# Mutating a nanobody against a NIPSNAP domain protein

The surface this nanobody covers is part sheet and part helix, mixing exposed backbone with charged and hydrophobic side chains. It belongs to a NIPSNAP domain-containing protein from Bacillaceae. All structures and outcomes here are computed rather than measured, and real binding may differ.

Target sequence: MVIYRVKTYKISEKNLELFNEFFIQYLFPNQIKNGSSLIGRWVNSSKNKVTAIWAYENYNHYEEIERKIRQTKMHKEAKKRKKELPKLFISSSQEFWEMTGDYKEKERNSSETVDI

Starting nanobody: QVQLQESGGGLVQPGGSLRLSCAASGFTFSGDPMRWYRQAPGEEREFVAFIDSSGSYTNYADSVKGRFTISRDNGKNTLYLQMNSLKPEDTAVYFCVAEDALSDYSWGQGTQVTVSS

A model of the two together, with the target as the first chain:
């Protein structure tokens, strides 16, 4: 069953741009290269909370991706870079969620038009 | 700095039970997912159980599913592993593992569990 990894960070607004740059340069490429699917990454209106949601085929898929990431040079580089930066966030959390149902409306255009 | 201290290991007969604890300090425990791993002599470390930061999602290795239960008390900064119906193949050093926001692992020193008649 598809699972969603929900990562939430409490930040200081002054660090938002730097956090986004770090994500784009060091975190996102490594995740994508190793098979993660990003649903989205958002900031709230006060710009003091960032939430990212990733989708995985199942828990084992998540664990295999994370194992691969920890072995990469890019991960090592991200750790080194993070030590050079101020703290990017105040606190974080990570939860795994499931969808409560199928909320996508089925395609009905082709079935409703007889001449297709 | 992350500190993880396991306890509750020991010698137990097959079919017995043990409860492992891991006291955590030096980080915001409630923000991090936690894991148990184990290592038998001459073998690689093996995943046992996972729990997310809130405690609402758990996952288990097939070899322990239905027998082991991972839990956490975020108010006490403590991770637990309840081990029931223990078998000789469960003999190993058990490690408490914390995952930080970069998915790096921090490991405890481990506690020995020996299942022998």
């Amino acid at each position: 069953m598809v699972i969603y990894r929900v990562k939430t960070y409490k930040i200081s607004e002054k660090n938002l741009e730097l956090f986004n740059e770090f994500f784009i340069q060091y975190l996102f490429p490594n995740q994508i290269k190793n098979g993660s699917s990003l649903i989205g990454r958002w900031v709230n209106s006060s710009k003091n909370k960032v939430t990212a949601i990733w989708a995985y085929e199942n828990y084992n898929h998540y664990e295999e991706i994370e194992r691969k990431i920890r072995q990469t040079k890019m991960h090592k580089e991200a750790k080194k870079r993070k030590k050079e930066l101020p703290k990017l966030f105040i606190s974080s959390s990570q939860e795994f969620w499931e969808m409560t149902g199928d909320y996508k409306e089925k395609e009905r255009n082709s079935s409703e038009t007889v001449d297709i | 700095q992350v500190q993880l201290q396991e306890s509750g290991g020991g010698l137990v007969q097959p079919g017995g039970s043990l409860r492992l604890s891991c006291a955590a300090s030096g980080f915001t425990f409630s923000g991090d997912p936690m894991r148990w791993y184990r290592q038998a002599p001459g073998e690689e470390r093996e995943f046992v159980a996972f729990i997310d930061s809130s405690g609402s999602y758990t996952n288990y290795a097939d070899s322990v599913k239905g027998r082991f239960t991972i839990s956490r008390d975020n108010g006490k900064n403590t991770l637990y592993l309840q081990m029931n119906s223990l078998k000789p193949e469960d003999t190993a050093v058990y490690f408490c593992v914390a995952e930080d926001a970069l998915s790096d692992y921090s490991w405890g020193q481990g506690t020995q569990v020996t299942v022998s008649s």

Numbering runs sequentially along each chain, without an antibody scheme. Every mutation is in the nanobody, and each variant is compared with the reference, the best design up to that point.

## Asn59 to Glu

Changing Asn59 to Glu in CDR2 is predicted to be harmless. Both side chains rest against the target's Tyr59, and the added charge finds no partner. The reference keeps Asn.

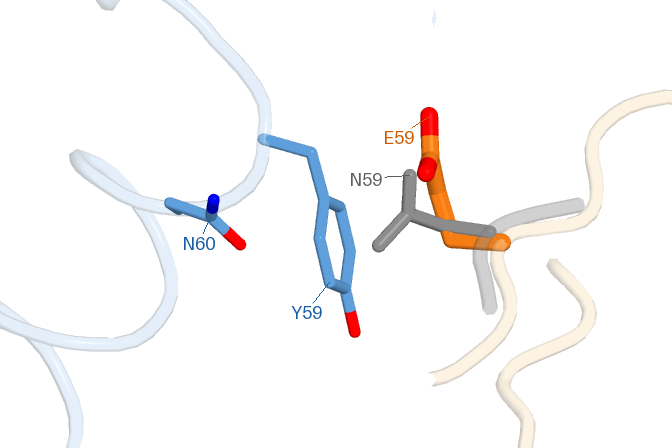
Asn59 to Glu near target Tyr59 and Asn60, with the old side chain gray, the new one orange and target residues blue. Only one of the repeated predictions is pictured each time, with dashes for its possible hydrogen bonds; a bond that most other predictions lack is treated as absent in the text.

## Gly31 to Gln

With Gly31 mutated to Gln in CDR1, the variant ranks worse. Glycine only grazes the target strand from Ser92 to Gln94, whereas glutamine lies against Ser91 and Ser92 and hydrogen-bonds to Ser92's backbone and side chain. These added contacts do not explain the setback, and Gly stays.

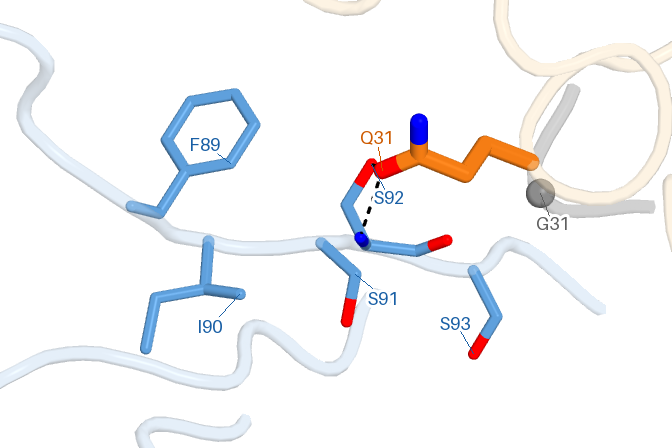
Gly31 to Gln alongside target residues Phe89 to Ser93.

## Ser53 to Asn

Ser53 to Asn, in CDR2, comes out behind in the prediction. Serine sits against the target's Gln94 and hydrogen-bonds to its backbone, including a strand-like link between the main chains. Asparagine loses these bonds, perhaps because its larger side chain holds the backbones apart. Ser is retained.

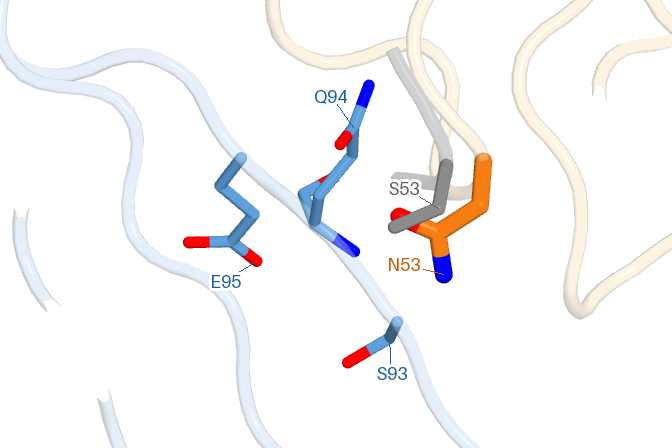
Ser53 to Asn beside target Ser93, Gln94 and Glu95.

## Tyr105 to Trp

Replacing Tyr105 with Trp in CDR3 makes the modelled interaction stronger. Tyrosine both leans on and hydrogen-bonds to the target's Arg70, while tryptophan keeps only the packing. Its broader ring may offer a better face to the positively charged arginine, outweighing the lost bond. This variant becomes the reference.

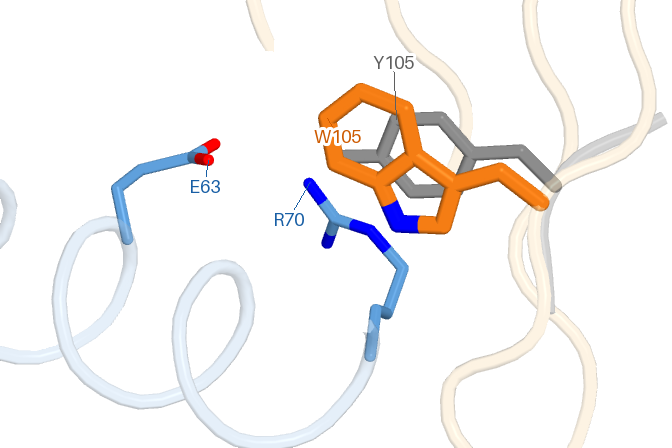
Tyr105 to Trp with target Glu63 and Arg70.

## Gly31 to Gln with Trp105

On the new reference, Gly31 to Gln underperforms in silico. Glutamine again bonds to the target's Ser92, but the nanobody's Phe50, Leu102 and Asp104 lose packing against target Tyr62, Leu27 and His75, respectively. A side chain here may shift the whole binder slightly. Gly remains.

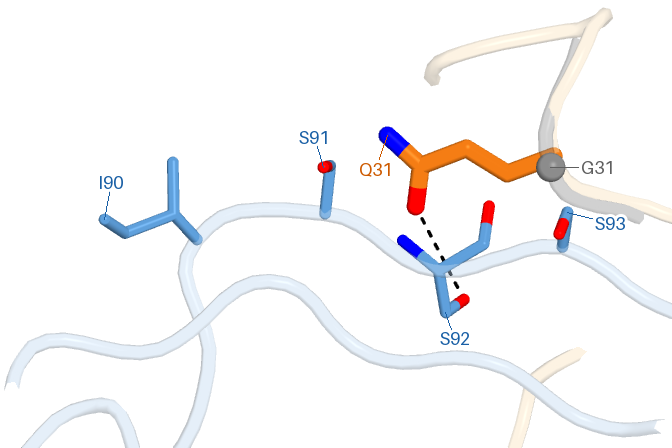
Gly31 to Gln next to target residues Ile90 to Ser93.

## Ser54 to Asn

The Ser54 to Asn variant in CDR2 ranks about level with the reference. Either residue touches the target's Glu95 and hydrogen-bonds to it, so a small polar donor seems sufficient. The mutation is not carried forward.

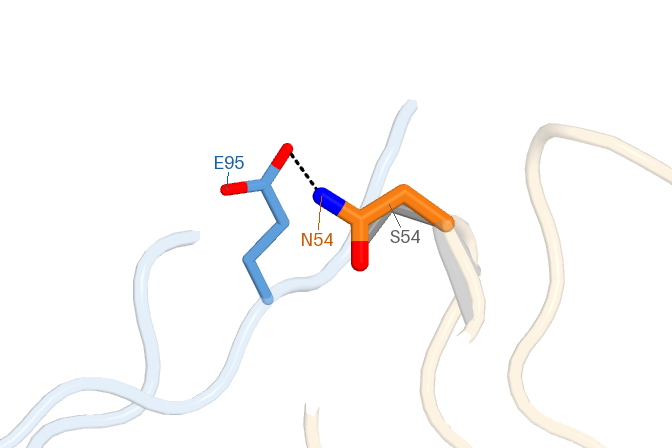
Ser54 to Asn opposite target Glu95.

## Phe50 to Arg

Mutating Phe50 to Arg in CDR2 is predicted to be very harmful. Phenylalanine nestles among the target's Tyr59, Tyr62 and Phe96. With arginine, no reliable placement of the nanobody emerges, plausibly because an aromatic cluster is a costly place to bury a charge. Phe stays.

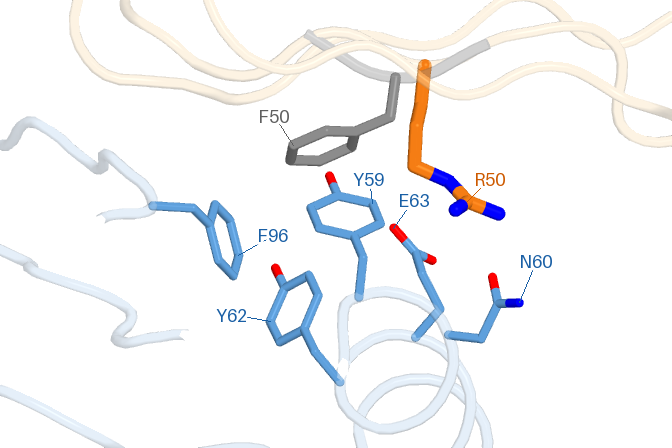
Phe50 to Arg amid target Tyr59, Asn60, Tyr62, Glu63 and Phe96.

## Asn59 to Leu

Asn59 to Leu weakens the modelled interaction. Leucine still touches the target's Tyr59, but the nanobody's Tyr57 loses its contact with that ring, and Phe50 slips off target Tyr62. Since Glu is tolerated, this position may suit polar groups better than a branched hydrocarbon that disturbs its neighbours. Asn is kept.

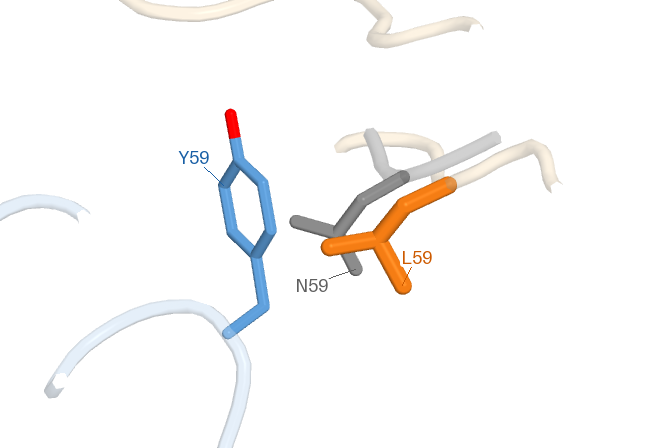
Asn59 to Leu against target Tyr59.

## Glu99 to Leu

Glu99 to Leu, in CDR3, ranks worse. Glutamate forms a salt bridge with the target's Arg5 and a hydrogen bond with Tyr62, although it lies near the like-charged Glu66. Leucine instead contacts target Arg70. The loop gains backbone hydrogen bonds to that arginine but loses links to target Lys7, Phe89 and Glu66.

The acid's anchoring role apparently outweighs any repulsion, and the reference keeps it.

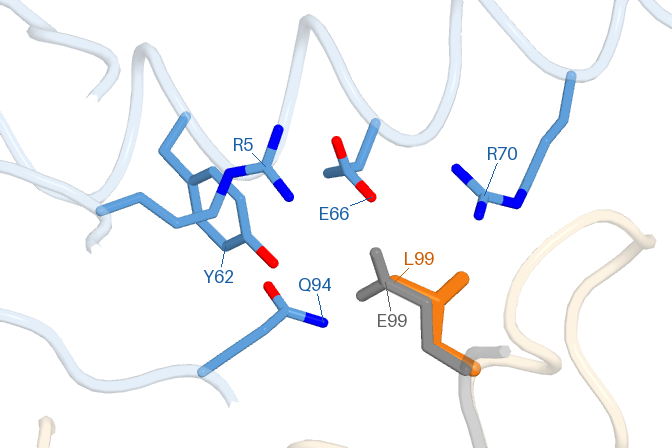
Glu99 to Leu among target Arg5, Tyr62, Glu66, Arg70 and Gln94.

## Leu102 to Phe

Exchanging Leu102 for Phe in CDR3 comes out ahead in the prediction. Leucine meets the target's Phe22, Leu27 and Lys82. Phenylalanine keeps these partners and also reaches Leu88 and Phe89, probably filling the largely hydrophobic pocket more completely. It joins Trp105 in the reference.

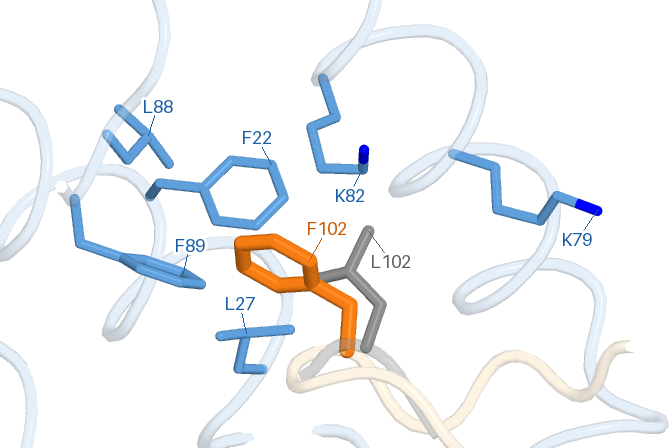
Leu102 to Phe surrounded by target Phe22, Leu27, Lys79, Lys82, Leu88 and Phe89.

## Ser103 to Asn

Ser103 to Asn, in CDR3, underperforms in silico. Both residues hydrogen-bond to the target's Glu66, but the neighbouring Phe102 now loses touch with target Leu88. The extra bulk may nudge the ring out of position. Ser stays.

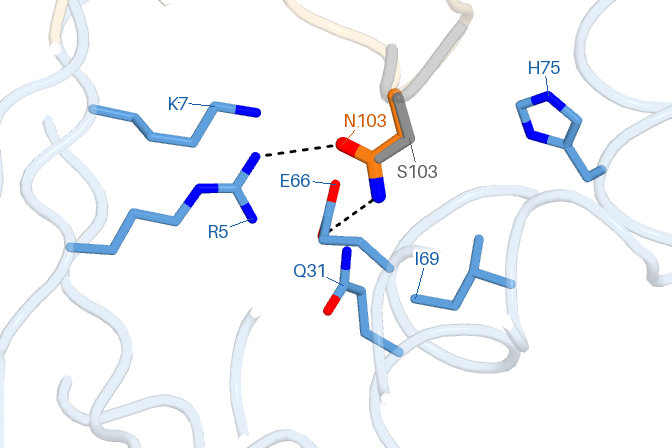
Ser103 to Asn near target Arg5, Lys7, Gln31, Glu66, Ile69 and His75.

## Asp104 to Pro

With Asp104 changed to Pro in CDR3, the modelled interaction gets much weaker. Aspartate makes a salt bridge with the target's Lys79, which proline can only rest against. Contacts also fall away in CDR2, including the hydrogen bond from Asp52 to the backbone of target Phe96. The lost charge and proline's rigid backbone could each contribute. Asp is retained.

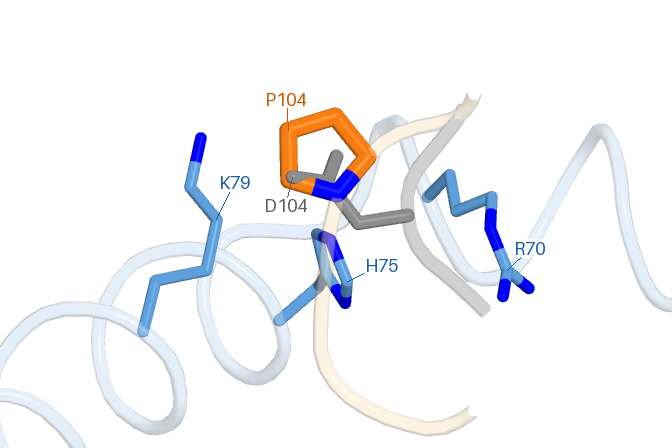
Asp104 to Pro with target Arg70, His75 and Lys79.

## Ser103 to Gly

Ser103 to Gly is predicted to be harmful. Without the hydroxyl, the hydrogen bond to the target's Glu66 disappears and only faint contact remains. Taken with the Asn variant, this suggests that the position needs a donor that is also compact. The reference keeps Ser.

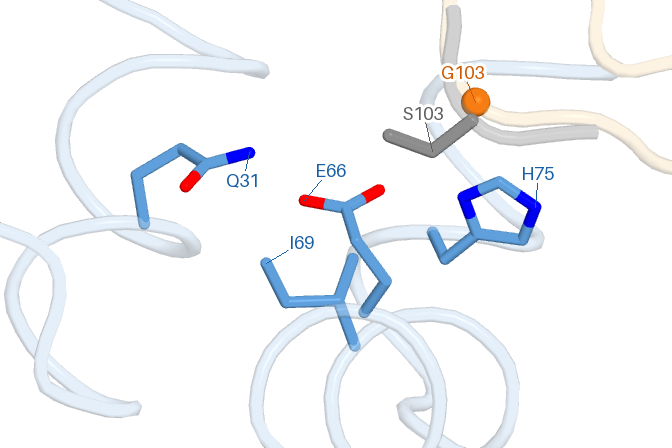
Ser103 to Gly near target Gln31, Glu66, Ile69 and His75.

## Ser53 to Thr

Ser53 to Thr leaves the ranking essentially unchanged. Threonine preserves the hydrogen bonds to the backbone of target Gln94 and adds contact with Ser93. There seems to be room for its methyl group but little reward, so Ser remains.

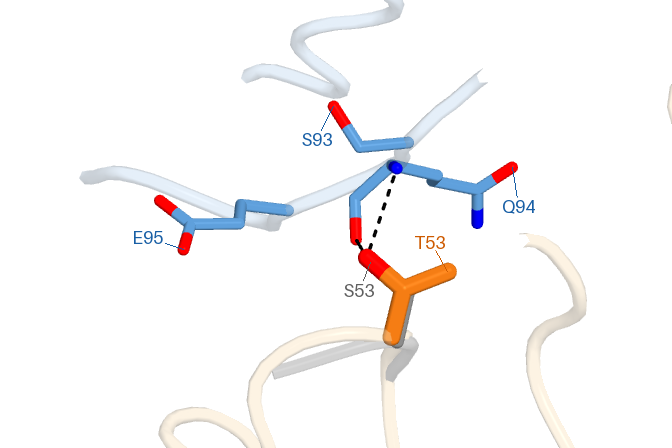
Ser53 to Thr beside target Ser93, Gln94 and Glu95.

## Arg35 to Asn

The Arg35 to Asn variant, at the end of CDR1, falls far behind in the prediction. Arginine hydrogen-bonds to the target's Tyr62 and pairs with the charge of Glu63. Asparagine, shorter and neutral, presumably cannot take over this job, and the predicted arrangement of the complex becomes uncertain. Arg stays.

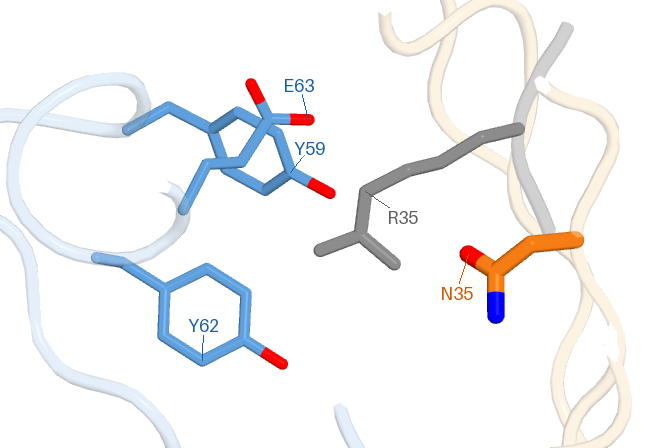
Arg35 to Asn facing target Tyr59, Tyr62 and Glu63.

## Gly31 to Arg

Gly31 to Arg ranks far worse. Despite its length, arginine merely brushes the target's Ser92 and Ser93, so direct contacts say little about the cause. As with Gln, the loop may miss glycine's small size or backbone freedom. Gly is kept.

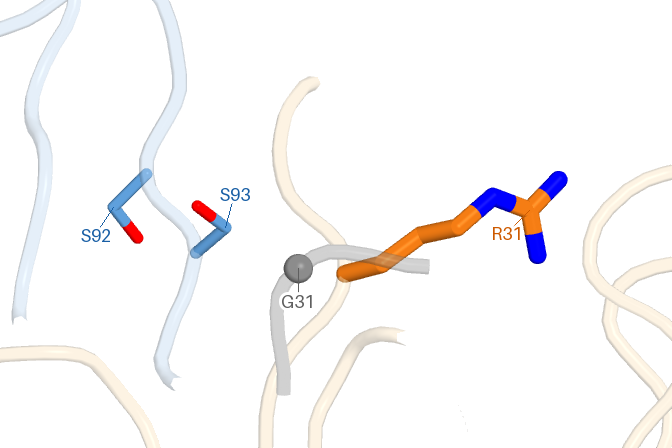
Gly31 to Arg by target Ser92 and Ser93.

## Ser53 to Glu

Ser53 to Glu gives a weaker modelled interaction. The bonds to the backbone of target Gln94 vanish, and the nanobody's Pro33 also loses contact with that residue. Like Asn, and unlike Thr, glutamate lacks the short hydroxyl side chain that seems to fit this strand. Ser is retained.

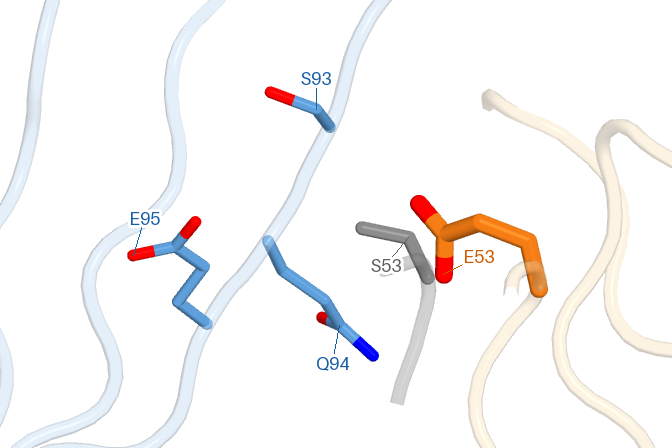
Ser53 to Glu beside target Ser93, Gln94 and Glu95.

## The final design and the target's preferences

The best design carries Tyr105 to Trp and Leu102 to Phe. It ranks far better than the starting nanobody, and its interface is predicted with confidence.

Final nanobody: QVQLQESGGGLVQPGGSLRLSCAASGFTFSGDPMRWYRQAPGEEREFVAFIDSSGSYTNYADSVKGRFTISRDNGKNTLYLQMNSLKPEDTAVYFCVAEDAFSDWSWGQGTQVTVSS

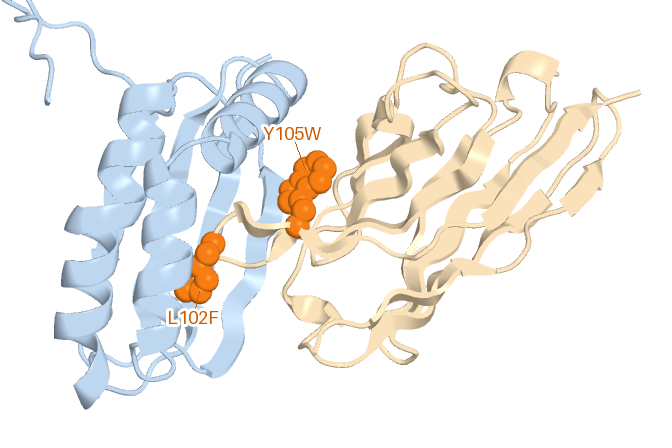
The final complex, with the target pale blue, the nanobody pale orange and the side chains that differ from the start as orange spheres.

The predictions favor aromatic rings at the main packing sites: Phe102 in the pocket around target Phe22, Leu27, Leu88 and Phe89, Trp105 against target Arg70, and Phe50 among target Tyr59, Tyr62 and Phe96. They also favor complementary charges, pairing the nanobody's Arg35, Glu99 and Asp104 with target Glu63, Arg5 and Lys79, respectively.

Elsewhere, the modelled interface prefers small or polar residues. Position 53 takes Ser or Thr against the backbone of target Gln94, position 54 takes Ser or Asn for target Glu95, and position 103 does best with Ser for target Glu66. Position 59 accepts Asn or Glu.

The changes to avoid, on these predictions, are a long side chain in place of Gly31, amides at 53 or 103, an acid at 53, leucine at 59, a charge at 50, proline at 104 and the loss of a salt bridge.